Interviewer: The target is a ryanodine receptor Ryr domain-containing protein from Actinomycetes, possibly a single domain of it: MAVHVDTIARVAHDANRALQLEQGDPAPSLPWDEAPRWQRNSARDGVSKALDGATPEQLHNSWCEFKLADGWAHGEVKDAARRTHPCLVPYEQLSEEQRAKDALFHAIVGALC

The starting design is a 72-residue minibinder: PRIGAGDLTPEELKAALERGLRIAKRFQRLFRRAFNAAGTPERFIRATDRAFEAAIERLEEYIREAEELMAQ

Folding the sequences together gives this model.
């Protein structure tokens, strides 16, 4: 009795977007149906890994590997044109707020598994 | 349909979503209590609350969609 990965990913995406908007993120994710395919695929992958038992740290590490392979690097400002992201750091260097995003994602997957 | 049911019947899907909704509300309370105990700034607690509210609203929408499928 398992909710489809796409359904879980949509819920997690919407929750993350709401968090970004409340925090005043300069580049919030678009609504799921308007989000680019790579972002929807990334969310599906994260859901699958969390369902397979990945911890928030393991999910973060996997996301970092994906971004680095796609040419992204650490930068203090999230900038898609430059491909920089402030969260491209080791998990232990993430702020409480940044770890909260990973914990939120994991909690949503857990609620629907 | 908008919702991805996989191999679940509409009835099974509704039950799974309702369980998920109850758990999400419990997590919202748990996160709020944990953040308050840690002295987390109110702005960040509010952001987490908004995130859970969005998840809950989406789940409520999916429950309504499952109910519509059951009526067909």
């Amino acid at each position: 009795m398992a909710v489809h990965v796409d359904t879980i990913a949509r819920v997690a995406h919407d929750a993350n977007r709401a968090l970004q908007l409340e925090q005043g993120d300069p580049a919030p994710s678009l609504p799921w149906d308007e989000a680019p395919r790579w972002q929807r695929n990334s969310a599906r992958d994260g859901v699958s890994k969390a369902l397979d038992g990945a911890t928030p740290e393991q999910l973060h590490n996997s996301w970092c590997e994906f971004k680095l392979a796609d040419g992204w690097a650490h930068g203090e400002v999230k900038d898609a044109a430059r491909r920089t992201h402030p969260c491209l750091v080791p998990y232990e260097q993430l702020s409480e707020e940044q770890r909260a995003k990973d914990a939120l994602f994991h909690a949503i997957v857990g609620a629907l598994c | 349909p908008r919702i991805g049911a996989g191999d679940l019947t509409p009835e099974e899907l509704k039950a799974a979503l309702e369980r998920g909704l109850r758990i999400a509300k419990r997590f919202q309370r748990l996160f709020r209590r944990a953040f308050n105990a840690a002295g987390t700034p109110e702005r960040f607690i509010r952001a987490t609350d908004r995130a859970f509210e969005a998840a809950i609203e989406r789940l409520e929408e999916y429950i309504r969609e499952a109910e519509e499928l059951m009526a067909q």

Where do they meet?

Designer: The structures and binding outcomes here are all computed, not measured. Two binder helices lie across a hydrophobic patch that includes target Val11, Leu19, Leu104, Ala107 and Leu112. Around it sit the target's acidic Asp14, Glu22, Glu96 and Glu97. Each variant is compared with its parent, the best design up to that point.

Interviewer: After p.Thr40Arg + p.Phe44Asn + p.Ala51Ile + p.Ala54Trp, does the binder bind more or less avidly?

Designer: Far less avidly, the prediction says. In the parent, binder Thr40 and Phe44 meet target Glu96 and Glu97, while binder Ala51 nestles against target Ala15, Leu19 and Leu104. Enlarging positions 51 and 54 may crowd the second helix off the surface, but the variant cannot be placed reliably, and no single substitution can be blamed.

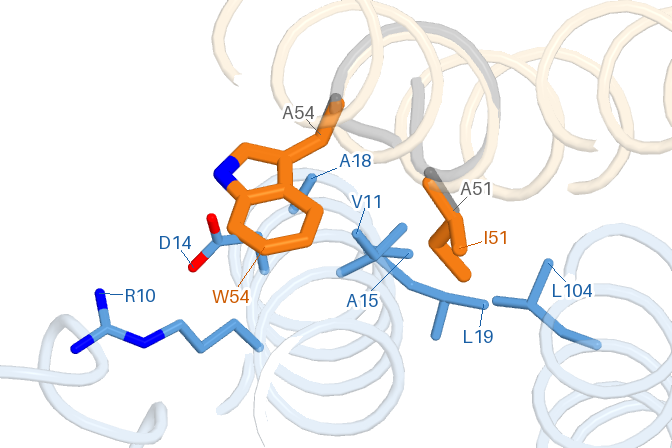
p.Ala51Ile + p.Ala54Trp overlaid on the parent's pose, with old side chains gray, new ones orange and target residues, including Asp14, Ala15 and Leu19, blue. These views use one predicted model apiece and draw its polar contacts as dashes; a bond that most other predictions lack is treated as absent in the text.

Interviewer: Weaker or stronger with p.Arg19Val + p.Phe31Val + p.Arg50Tyr + p.Ala51Val?

Designer: Much weaker, as modelled, with no dependable bound structure. The parent's Arg19 hydrogen-bonds to the backbone of target Cys113, its Phe31 covers target Ala103, Leu104 and Ala107, and its Arg50 leans on target Glu22. Disturbing any of these could matter, as could the added bulk at 51.

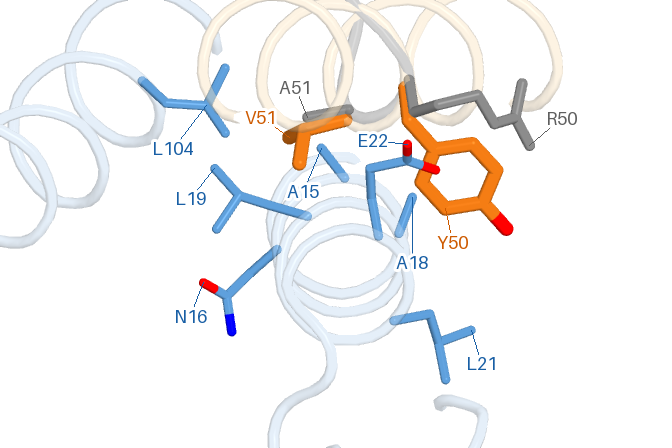
p.Ala51Val + p.Arg50Tyr overlaid on the parent's pose, near target Leu19, Glu22 and Leu104.

Interviewer: Following p.Ala47Thr, how does the binder compare with the parent?

Designer: It is predicted to bind far worse. Binder Ala47, on the second helix, rests against target Glu22 and Gln23. The variant's placement is uncertain, but I infer that this spot has room for a methyl group and little more.

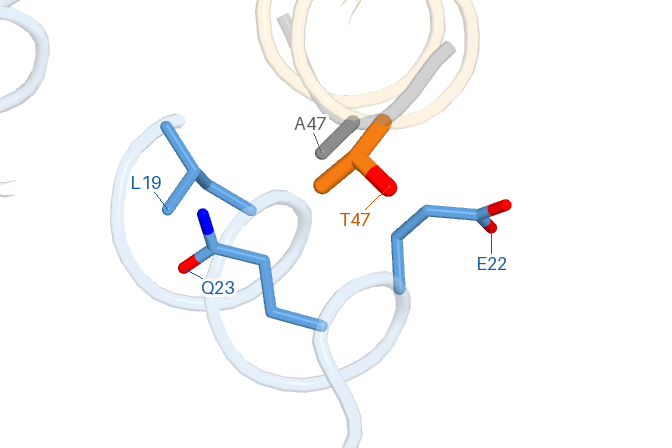
p.Ala47Thr overlaid on the parent's pose, beside target Leu19, Glu22 and Gln23.

Interviewer: Is binding more or less avid after p.Leu59Ile?

Designer: Far more avid in the prediction, and this becomes the parent. Both side chains reach from the second helix to target Val11 and Leu112. Binder Ala55 now meets target Ile108, while the backbone of binder Gly4 loses its hydrogen bond to target Thr7. Isoleucine branches closer to the backbone and may seat the helix better, though the contacts hardly explain so large a gain.

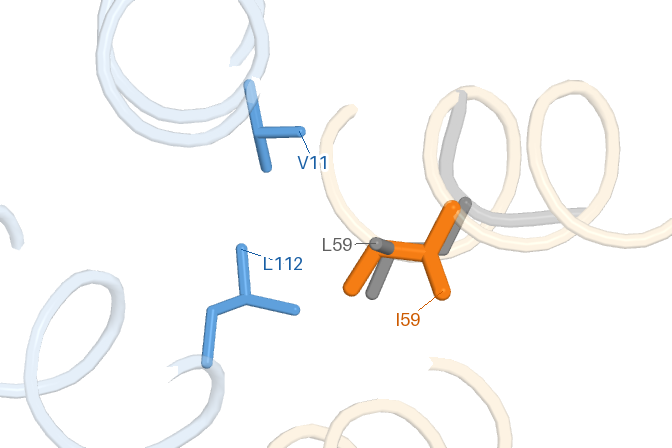
p.Leu59Ile with target Val11 and Leu112.

Interviewer: Weaker or stronger: the binder with p.Thr40Ser + p.Ala54Val?

Designer: Stronger, by prediction, so both carry forward. Binder Ala54 only grazes target Asp14, Ala15 and Ala18, whereas valine sits against them, plausibly filling a shallow gap. In the binder's connecting loop, Ser40 hydrogen-bonds to target Glu96, which Thr40 does not steadily reach in this parent. Binder Phe35 also gains contact with that glutamate, though binder Arg50 loses a salt bridge to target Glu22. Either substitution could be responsible.

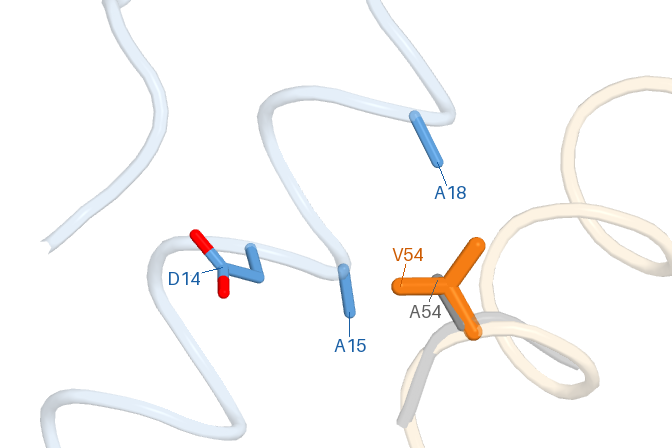
p.Ala54Val with target Asp14, Ala15 and Ala18.

Interviewer: How does p.Phe31Met + p.Arg46Lys + p.Ala55Thr + p.Arg58Met compare with that parent?

Designer: Its computed binding is worse. Binder Met31 keeps target Ala103 but gives up Leu104 and Ala107, which the broad aromatic ring covers. Binder Met58 cannot keep arginine's salt bridge to target Asp14. Binder Lys46 settles against target Glu22 and binder Thr55 reaches target Val11, apparently without compensating.

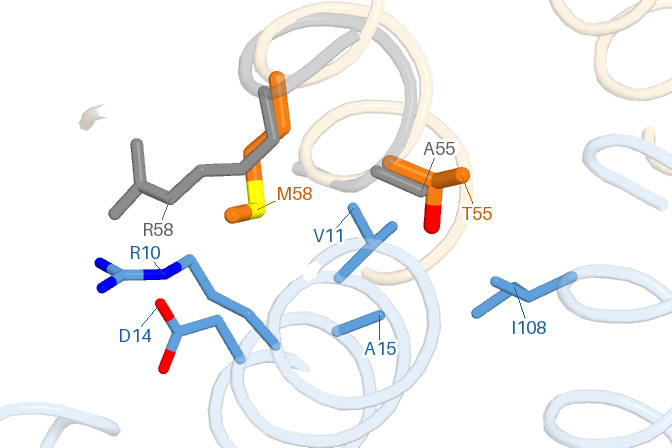
p.Arg58Met + p.Ala55Thr with target Arg10, Val11, Asp14 and Ile108.

Interviewer: After p.Arg58Gln alone, does it bind more or less avidly?

Designer: Apparently neither; predicted binding looks unchanged, and the parent stays. On the second helix, Arg58 forms a salt bridge with target Asp14 but lies near the target's positive Arg10. Glutamine hydrogen-bonds to that aspartate and still touches target Val11. Losing an attraction and a repulsion together may even out.

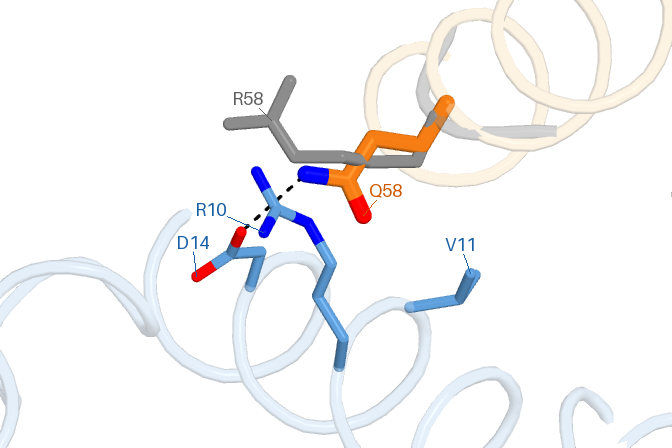
p.Arg58Gln with target Arg10, Val11 and Asp14.

Interviewer: Weaker or stronger with p.Ala51Met + p.Ala55Thr?

Designer: Weaker, as computed. Binder Met51 extends its reach to target Asn16 and Ile108, while binder position 55 trades target Ile108 for Val11. Farther along, binder Phe35, Ser40 and Phe44 all let go of target Glu96. Bulk in the middle of the interface may shift the binder at the expense of the edge.

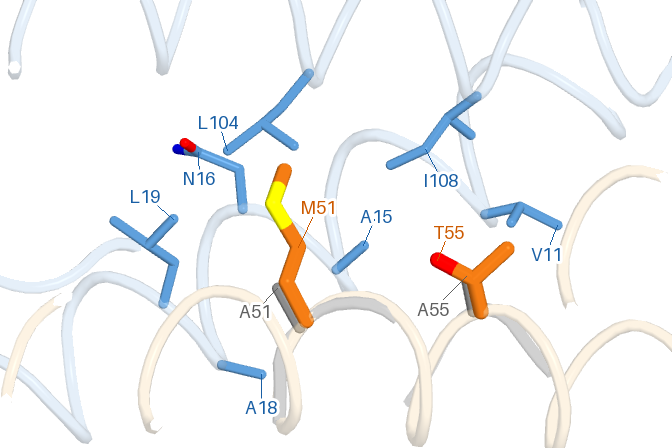
p.Ala51Met + p.Ala55Thr with target Val11, Asn16, Leu19, Leu104 and Ile108.

Interviewer: Following p.Ala15Glu + p.Phe27Glu + p.Phe44His + p.Arg58Gln, how does it compare?

Designer: It is expected to bind better and becomes the parent. Where binder Phe44 simply lies against target Glu96, Glu97 and Ala100, histidine hydrogen-bonds to Glu96 and still touches Glu97, which may suit that acidic edge. Binder Glu27 keeps target Ala107 but loses Ala111, binder position 15 makes no lasting contact either way, and Gln58 again bonds to target Asp14. Histidine is a plausible contributor, but its effect is not isolated.

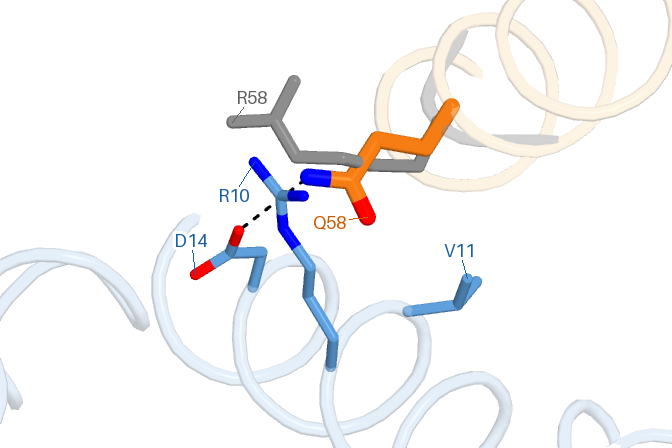
p.Arg58Gln beside target Arg10, Val11 and Asp14.

Interviewer: More or less avid after p.Arg19Met + p.Ser40His + p.His44Arg + p.Ile59Lys?

Designer: Far less, by prediction, and no trustworthy arrangement emerges. The parent's Arg19 only brushes the target, but its Ser40 and His44 both hydrogen-bond to target Glu96, and its Ile59 rests on target Leu112. Replacing those donors while putting a charge against a hydrophobic surface is probably costly.

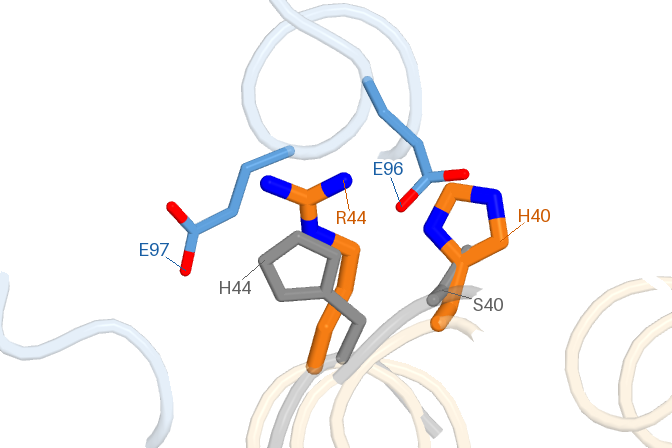
p.His44Arg + p.Ser40His overlaid on the parent's pose, near target Glu96 and Glu97.

Interviewer: Weaker or stronger: p.Ala55Met?

Designer: Weaker in the model. Binder Ala55 sits against target Ile108; methionine keeps that contact and adds target Val11. Touching more of the target need not help: a long side chain may prop apart helices that alanine lets lie close.

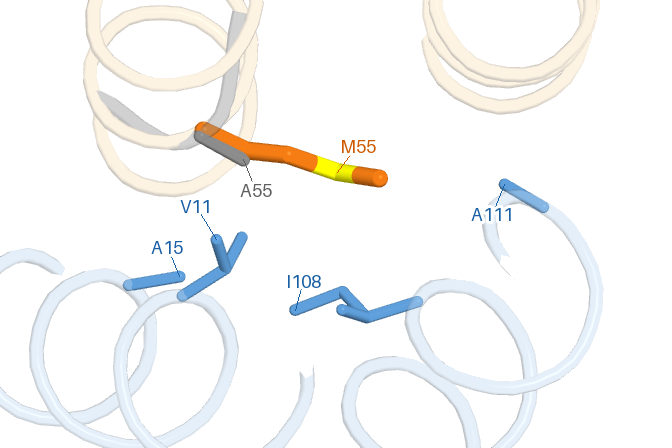
p.Ala55Met with target Val11, Ala15, Ile108 and Ala111.

Interviewer: How does p.Gly4Lys compare with the parent?

Designer: It is predicted to bind comparably and is not kept. In the binder's opening loop, Gly4 makes a backbone-to-backbone hydrogen bond with target His4. Lysine instead lies against that histidine and forms a salt bridge with target Asp6. An ion pair on a flexible loop may be worth no more than the bond it replaces.

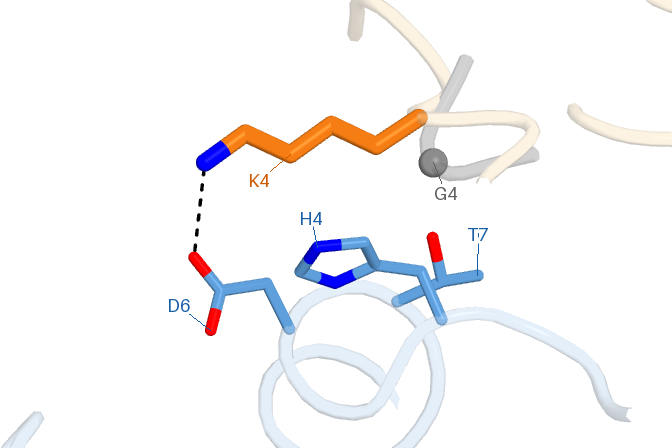
p.Gly4Lys with target His4, Asp6 and Thr7.

Interviewer: After p.Ile23Glu, is binding more or less avid?

Designer: Neither, the prediction suggests, so isoleucine stays. Both residues touch target Ala111 from the first helix. Glutamate's methylene groups may supply that contact while its charge stays in water.

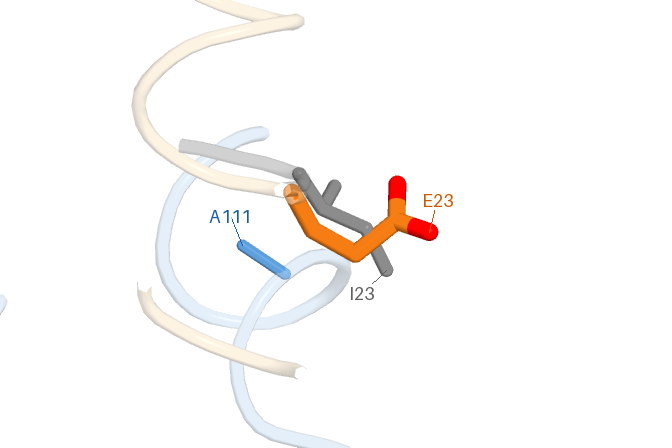
p.Ile23Glu with target Ala111.

Interviewer: Weaker or stronger with p.Gly4Glu + p.Asn36Arg + p.Ala38Ser + p.His44Leu?

Designer: Neither, as modelled, and the parent stands. Binder Leu44 touches target Glu96 and Glu97 without histidine's hydrogen bond, and binder Gln58 loses target Asp14. Binder Glu4 meets target His4 and bonds through its backbone to target Thr7, while positions 36 and 38 contribute little or no contact. Either the changes offset one another or histidine's bond is dispensable.

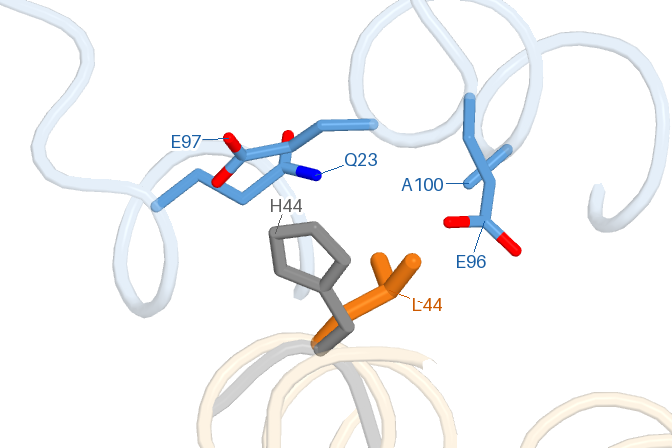
p.His44Leu with target Gln23, Glu96, Glu97 and Ala100.

Interviewer: Following p.His44Arg alone, how does the binder compare?

Designer: Its predicted binding is worse. Arginine gains a salt bridge to target Glu96 but loses histidine's contact with Glu97. Binder Ser40 and Phe35 also lose target Glu96, and binder Arg50 leaves target Glu22. The longer side chain seems to displace its neighbours' interactions, despite its complementary charge.

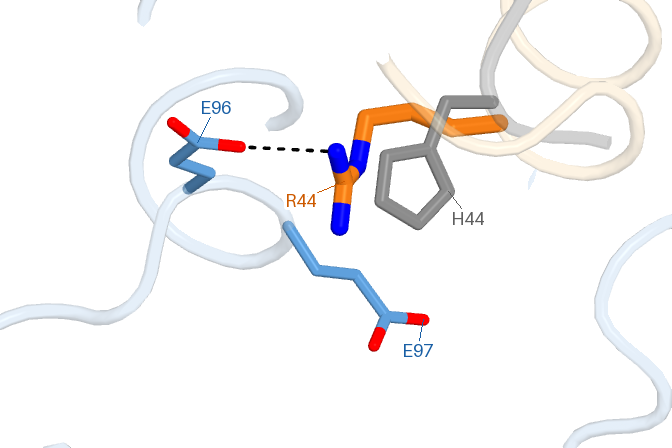
p.His44Arg with target Glu96 and Glu97.

Interviewer: More or less avid after p.Gly4Phe + p.Phe35Met + p.Gln58Leu + p.Leu69Glu?

Designer: Computed binding looks unchanged, so none is adopted. Binder Leu58 still lies against target Val11 and Asp14 without glutamine's hydrogen bond, suggesting that covering this spot may be enough. Binder Phe4 loses glycine's bond to target His4, Met35 only skims target Glu96, and binder position 69 remains out of steady contact.

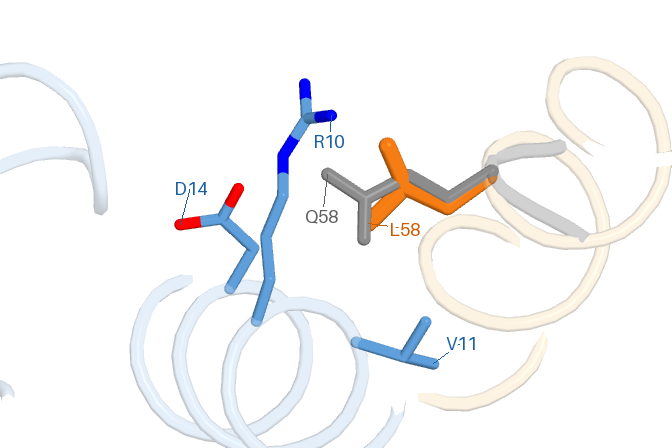
p.Gln58Leu with target Arg10, Val11 and Asp14.

Interviewer: Weaker or stronger: p.Glu12Asp + p.Phe31Ile + p.Ala47Ile + p.Arg50Leu?

Designer: Far weaker, by prediction, with no reliable complex to inspect. The parent's Glu12 is peripheral, but its Ala47 and Arg50 sit against target Glu22, and its Phe31 covers the patch around target Leu104. Since threonine alone is poorly tolerated at 47, isoleucine there is a likely culprit, though losing the aromatic ring could also count.

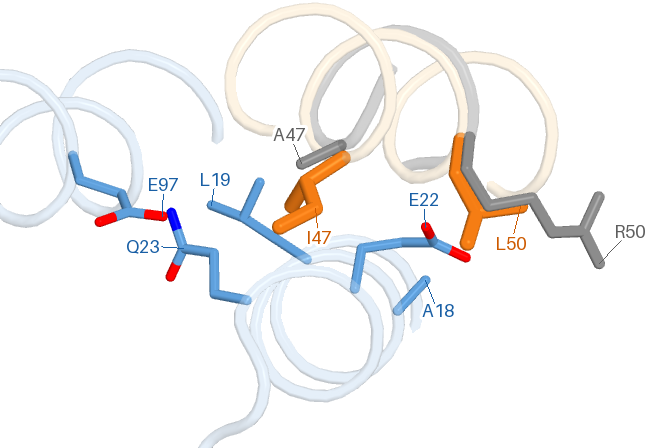
p.Ala47Ile + p.Arg50Leu overlaid on the parent's pose, near target Leu19, Glu22 and Gln23.

Interviewer: Following p.Arg2Lys, how does it compare with the parent?

Designer: It binds comparably in the prediction, and the parent is retained. Neither residue engages the target steadily from the opening loop, and the positive charge is preserved.

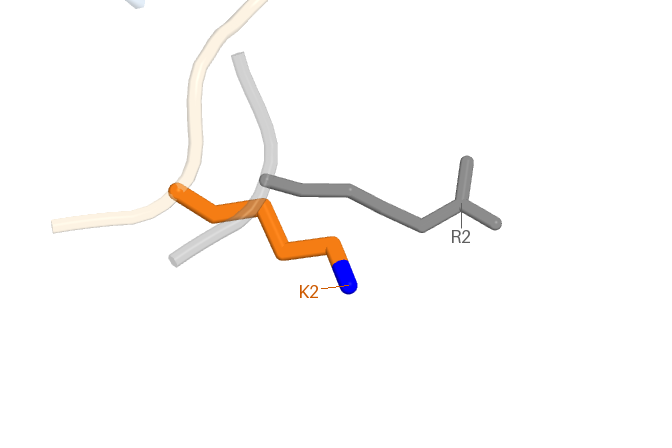
p.Arg2Lys, with no target residue near enough to draw.

Interviewer: Which design is best overall?

Designer: The one carrying p.Ala15Glu + p.Phe27Glu + p.Thr40Ser + p.Phe44His + p.Ala54Val + p.Arg58Gln + p.Leu59Ile. Its interface is confidently modelled, and it is predicted to bind far better than the start.

Its sequence is: PRIGAGDLTPEELKEALERGLRIAKREQRLFRRAFNAAGSPERHIRATDRAFEVAIEQIEEYIREAEELMAQ

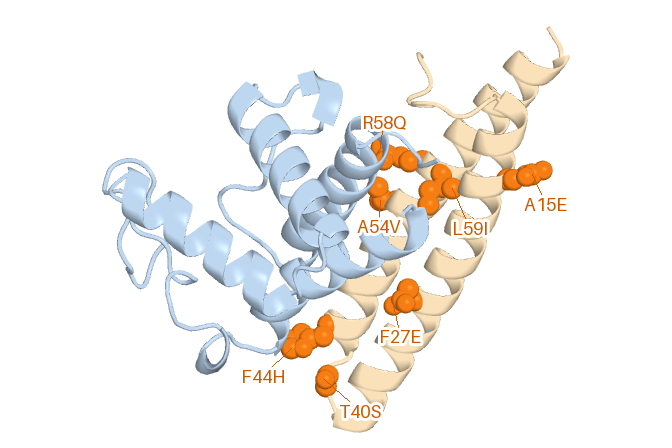
The whole final complex, with the target pale blue, the binder pale orange and side chains that differ from the start as orange spheres.

Interviewer: So what does this target want from a binder?

Designer: The predictions favor a closely fitting second helix. Isoleucine at binder position 59, against target Leu112, is the clearest single gain. Alanine is preferred at 47, facing target Glu22, and at 55, facing target Ile108. On the less certain evidence of combined substitutions, they also favor alanine at 51, valine at 54 beside target Ala18, and phenylalanine at 31 over target Ala103, Leu104 and Ala107.

At the acidic edge, they favor compact hydrogen-bond donors, binder Ser40 and His44, toward target Glu96, although leucine at 44 appears tolerable. Binder position 58 accepts arginine, glutamine and apparently leucine, and positions 2, 4 and 23 tolerate the changes tried. The things to avoid are extra bulk at 47 and 55, arginine at 44 and, less certainly, enlarging 51, shrinking 31 or placing a charge at 59.